The target was a polymerase nucleotidyl transferase domain-containing protein from Nitrososphaerota: MSRESSFDIYIEEGKRLSYLFRNLRKILQDVKYEINLLLPGSEVYLFGSTAKERYTALSDVDLLVVSDVNDSEKITMVKSTLKRKYIDYPFEFHIVDRSTYERWYKRFLSEDELVKI

The starting binder was a nanobody: QVQLQESGGGLVQAGGSLRLSCAASAAGERPNFMGWYRQAPGKERAAAAAADPDGKVFAADSVKGRFTISRDNAKNTVYLQMNSLKPEDTAVYYCAASLPFGRGYDYWGQGTQVTVSS

The site was largely helical, with target W104, Y105 and F108 offering aromatic surface beside the positively charged R103 and R107. Nanobody F33, Y37, A50 and F58 covered those aromatics, while its CDR3 loop reached target R103 and the patch around I75. Residues are numbered sequentially along each chain, not by an antibody scheme.

All structures and outcomes here are a model's predictions, plausible but never measured. Each candidate was compared with the parent, the best design up to then, and replaced it only by coming out ahead.

We began with G102→N and D106→S in CDR3, and computed binding went down sharply. In the parent, the G102 backbone hydrogen-bonded to target D97, while D106 formed a salt bridge with target R103 and a hydrogen bond with W104. The candidate could not be placed reliably, leaving each mutation's role unclear.

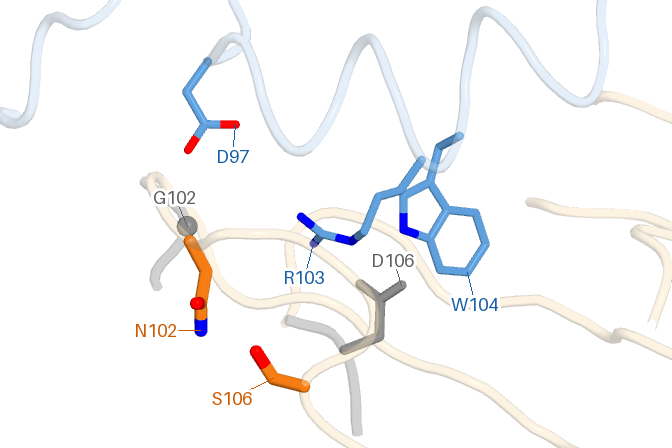
G102→N and D106→S overlaid on the parent's pose by target D97, R103 and W104, with old side chains gray, new ones orange and target residues blue. Dashes in these pictures mark polar contacts in a single prediction; a bond that most other predictions lack is treated as absent in the text.

G35→F in CDR1 with F101→I in CDR3 was predicted to bind far worse. G35 had only grazed target W104, and F101 had rested against target N70, D71, S72 and I75. No dependable pose emerged. A ring replacing glycine may have crowded the interface, but that mutation was never tried alone.

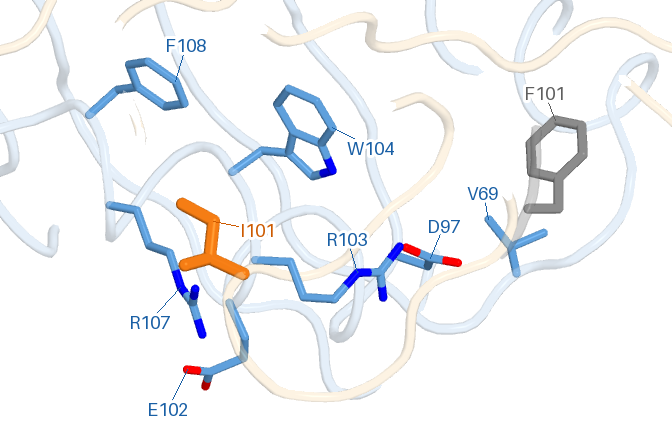
F101→I overlaid on the parent's pose, with target residues including V69, D97 and R103.

F58→W, in CDR2, was predicted to destabilize the complex severely. The phenylalanine had nestled among target F47, Y105, F108 and L109. With tryptophan the model found no convincing arrangement, suggesting that this hydrophobic pocket had little spare room.

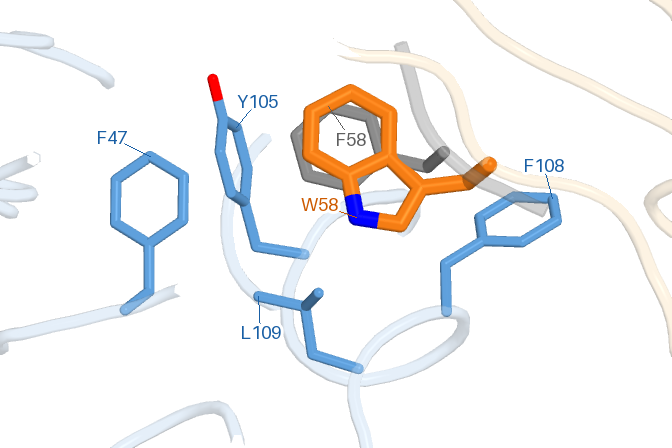
F58→W with target F47, Y105, F108 and L109.

The next candidate combined R30→K in CDR1, D52→S in CDR2, and S98→D and Y105→L in CDR3. It was predicted to strengthen binding and became the parent. Where serine had made glancing contact, D98 lay against target W104 and hydrogen-bonded to it. Binder positions 52 and 105 gave up hydrogen bonds to target Y105 and R103, respectively, and position 30 stayed clear of the target. Binder N32 and Y37 gained hydrogen bonds to target T100 and R107, while D106 let go of target W104. This comparison alone could not divide the credit.

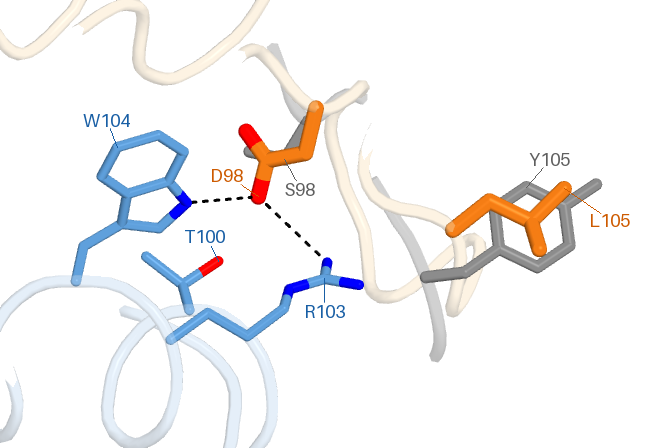
S98→D and Y105→L with target T100, R103 and W104.

With D106→Y, computed binding hardly moved. Salt bridges to target R103 and R107 gave way to ring contacts with R103 and W104 and a hydrogen bond to the R103 backbone. Binder Y37 lost its bond to target R107. Gains and losses apparently balanced.

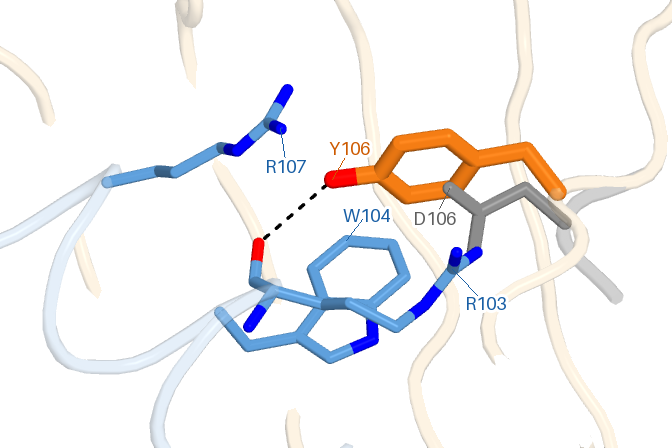
D106→Y with target R103, W104 and R107.

Pairing F58→Y with F101→Y made a candidate far inferior by the score. The pose shifted: Y58 kept target F108 and L109 but lost F47 and Y105, and Y101 left the target's I75 patch for K79. Binder N32 and F33 both came away from target T100.

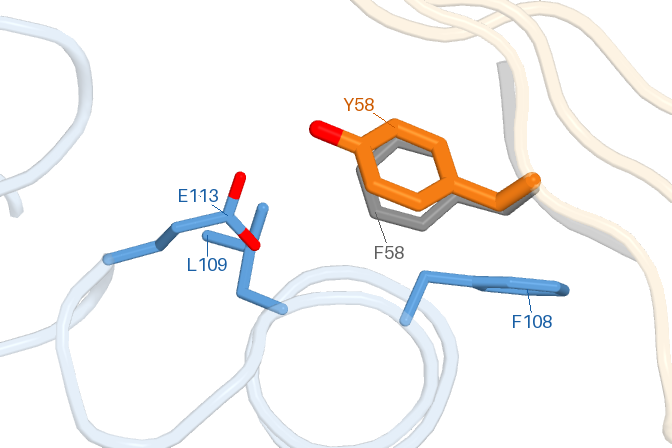
F58→Y with target F108, L109 and E113, the parent overlaid on the new pose.

F58→Y alone was also predicted to weaken binding greatly. No trustworthy pose remained to compare with phenylalanine's fit in the pocket. One added hydroxyl was enough, perhaps because it was too bulky there or was buried without a partner.

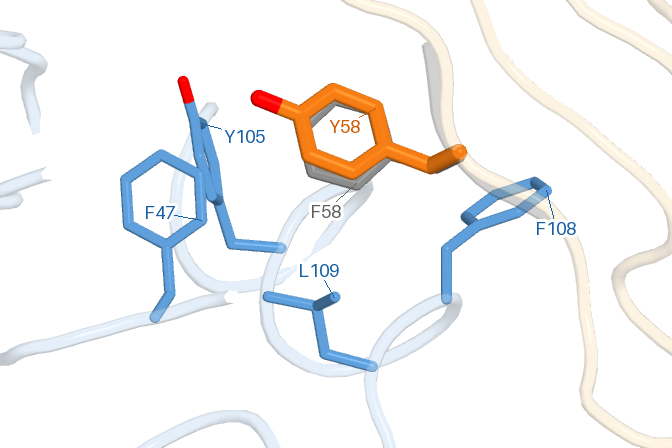
F58→Y overlaid on the parent's pose by target F47, Y105, F108 and L109.

Reverting with D98→S gave a candidate predicted to bind worse. Serine still touched target W104 but lost the hydrogen bond. Binder D106 picked up a bond to that tryptophan, while N32 lost its bond to target T100. This isolated a contribution from the aspartate, plausibly as an acceptor for the indole NH.

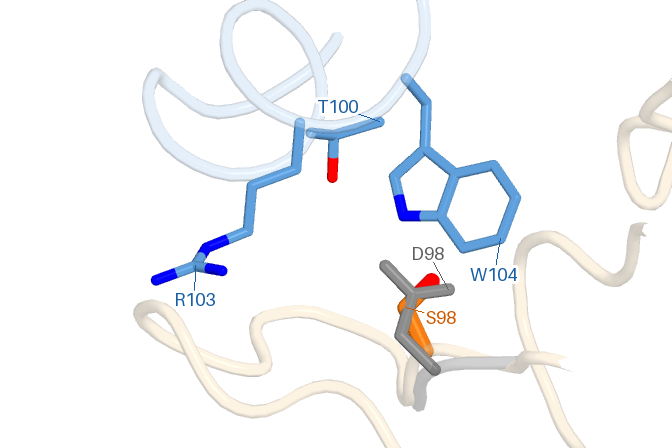
D98→S with target T100, R103 and W104.

When F33→V, A50→L, K56→L and A97→Y came together, computed binding fell steeply. Binder F33, A50 and A97 had all bordered target W104, and K56 had paired with target D62. The mutations removed a ring and a charge and added bulk, but with no reliable structure, none could be singled out.

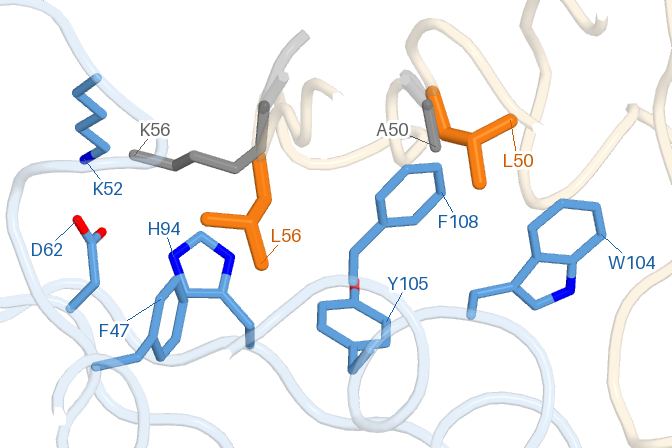
A50→L and K56→L with target residues including F47, D62, W104 and F108.

F101→T with D106→E was about level by the score. Threonine lost the ring's contacts with target N70, S72 and I75. Glutamate stayed against target R103 but kept a salt bridge only to R107. The F101 contacts thus seemed dispensable, at least in this pairing.

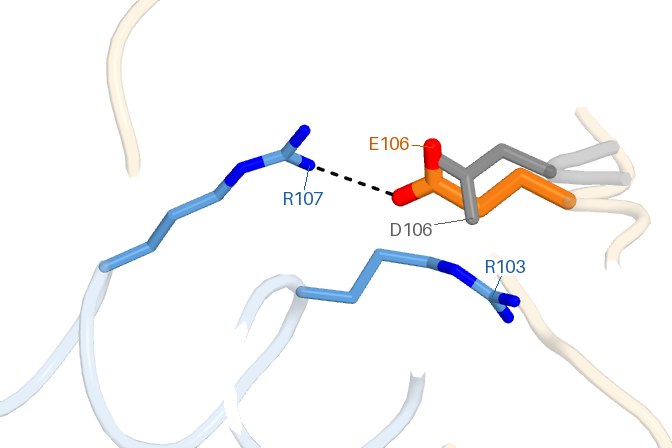
D106→E with target R103 and R107.

A96→F, at the base of CDR3, left predicted binding essentially unchanged. The ring pressed against target W104, which alanine had merely brushed. The pose shifted, however, and binder Y37 lost its hydrogen bonds to target R103 and R107, possibly cancelling any benefit.

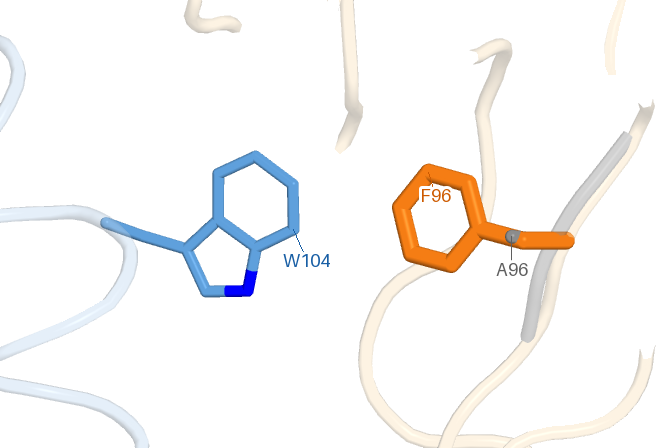
A96→F with target W104, the parent overlaid on the new pose.

K56→N with F101→I was predicted to destabilize the complex. Asparagine hydrogen-bonded to target H94 in place of lysine's salt bridge to D62 and contact with F47. Isoleucine did not hold the target's I75 patch. Since T101 had lost that patch without an overall cost, the missing lysine was the likelier cause, though unproven.

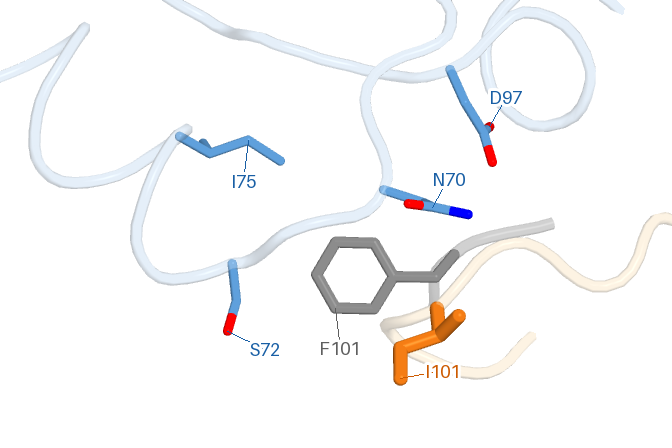
F101→I with target N70, S72, I75 and D97.

G102→Y made no real difference to computed binding. The backbone hydrogen bond to target D97 vanished, as did the bond from binder D98 to target W104, and tyrosine found no lasting partner. The contacts did not explain why these losses were tolerated.

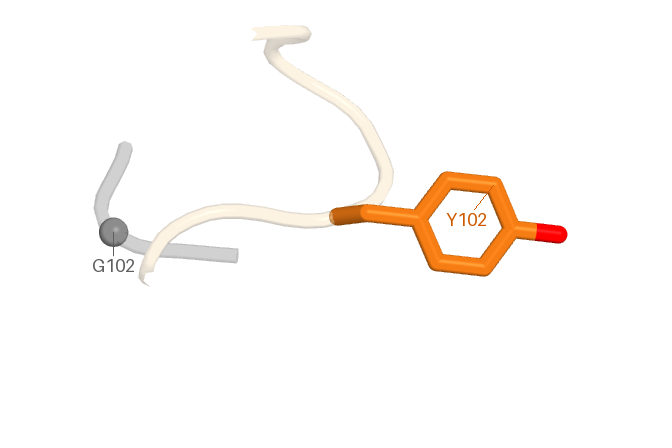
G102→Y with the parent overlaid on the new pose and no target residue near enough to draw.

A59→Q in CDR2 with D98→V was predicted to bind much worse. A59 had sat at the edge of target F108, and valine could not reproduce aspartate's hydrogen bond to target W104. That loss may have contributed, but the pose was too uncertain to separate the two mutations.

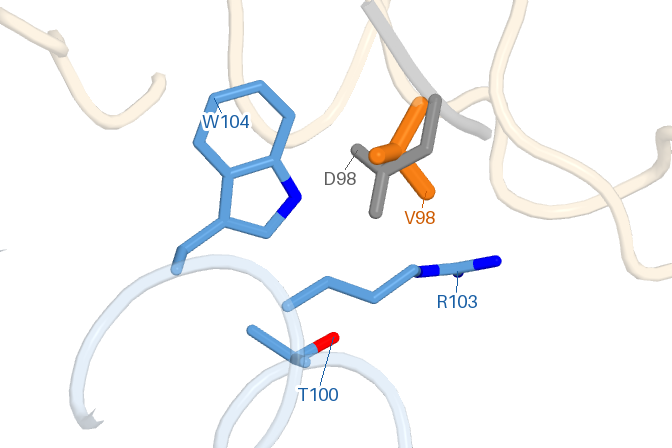
D98→V overlaid on the parent's pose by target T100, R103 and W104.

With F58→L, computed binding went up, and this candidate became the parent. Leucine gave up target F47, kept Y105, F108 and L109, and added W104. Taken with tyrosine and tryptophan, this suggested a pocket best suited to a compact, nonpolar side chain.

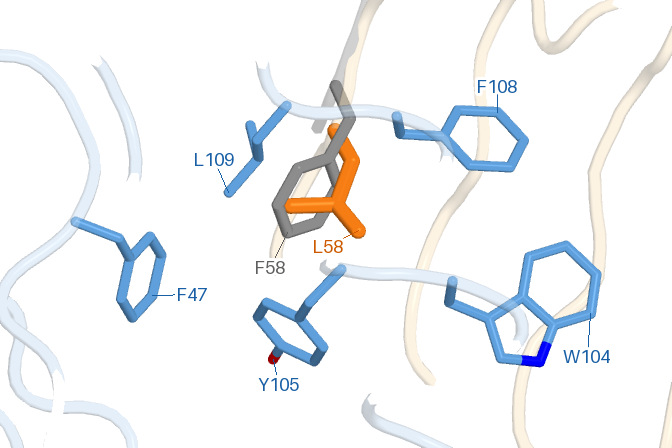
F58→L with target F47, W104, Y105, F108 and L109.

L58→W with D98→S was predicted to weaken binding drastically. The nanobody adopted a different pose, with W58 against target R107 and F108. Serine lacked the hydrogen bond to target W104 and the salt bridge to R103 that D98 made in this parent. Both residues had already been unfavorable in separate candidates.

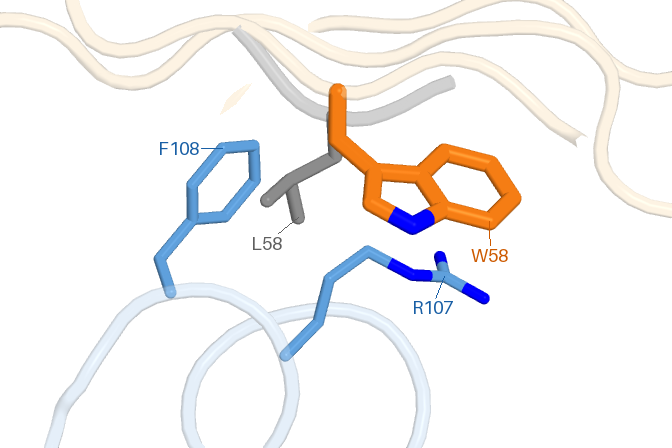
L58→W with target R107 and F108, the parent overlaid on the new pose.

P31→I in CDR1 with D54→E in CDR2 was superior by the score, and both were carried forward. Neither new residue touched the target consistently, and D54 had only skimmed target K79. The contacts offered no explanation, though a change in loop shape was conceivable.

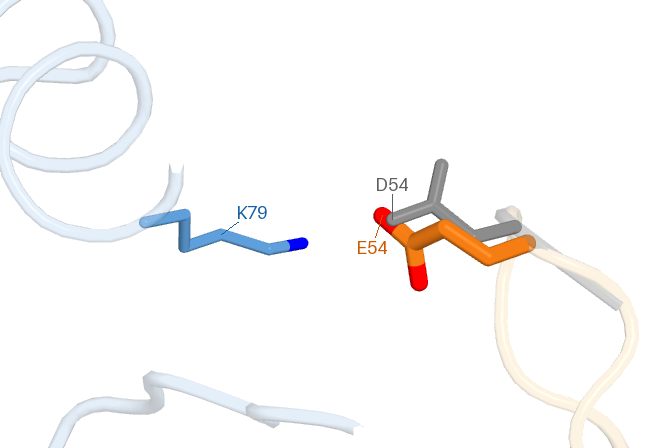
D54→E with target K79.

After A96→T, computed binding stayed about where it was. Threonine made fuller contact with target W104, but binder Y37 lost its hold on W104 and R107. As with phenylalanine, extra contact here seemed to come at Y37's expense.

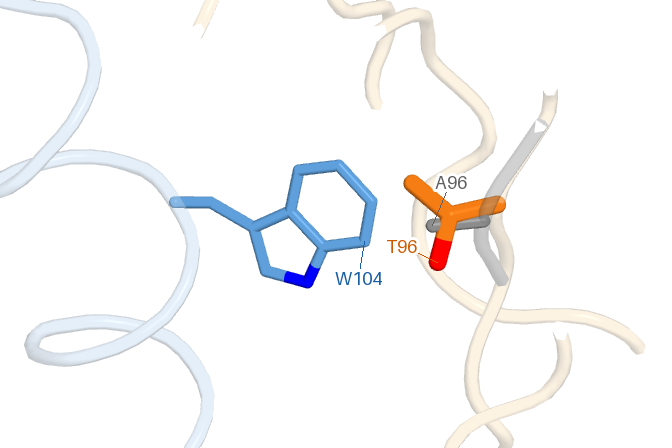
A96→T with target W104.

The best design overall therefore carried R30→K, P31→I, D52→S, D54→E, F58→L, S98→D and Y105→L. It had a confidently modelled interface and was predicted to bind far better than the starting nanobody.

Its sequence was: QVQLQESGGGLVQAGGSLRLSCAASAAGEKINFMGWYRQAPGKERAAAAAASPEGKVLAADSVKGRFTISRDNAKNTVYLQMNSLKPEDTAVYYCAADLPFGRGLDYWGQGTQVTVSS

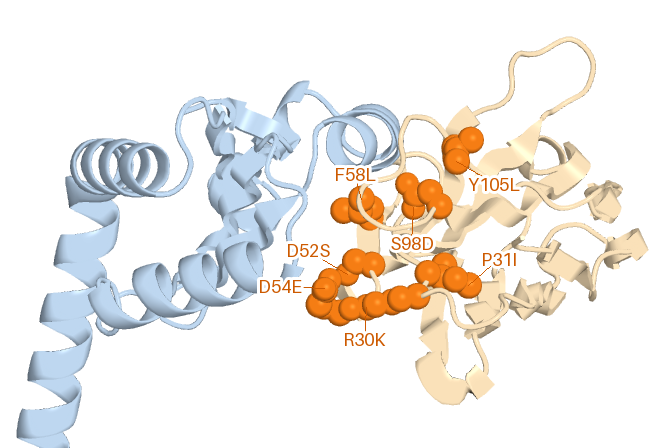
The final complex, with the target pale blue, the binder pale orange and side chains that differ from the start as orange spheres.

So what does this target want? The predictions favor a hydrophobic face over target W104, Y105, F108 and L109, supplied here by binder F33, Y37, A47, A50 and L58. The clearest preferences were for leucine at binder position 58 and aspartate at 98, beside target W104 and R103. Around that core, binder Y37 hydrogen-bonded to target R103 and R107, and K56 and K64 formed salt bridges with target D62 and E113, although none of these was tested alone.

Binder positions 96, 102 and 106 each tolerated a larger side chain without predicted gain, and the ring at 101 seemed optional. The predictions argue against tyrosine or tryptophan at 58 and against giving up the aspartate at 98. More tentatively, they discourage removing the lysine at 56 or adding bulk at the small binder residues 35, 50 and 97 beside target W104.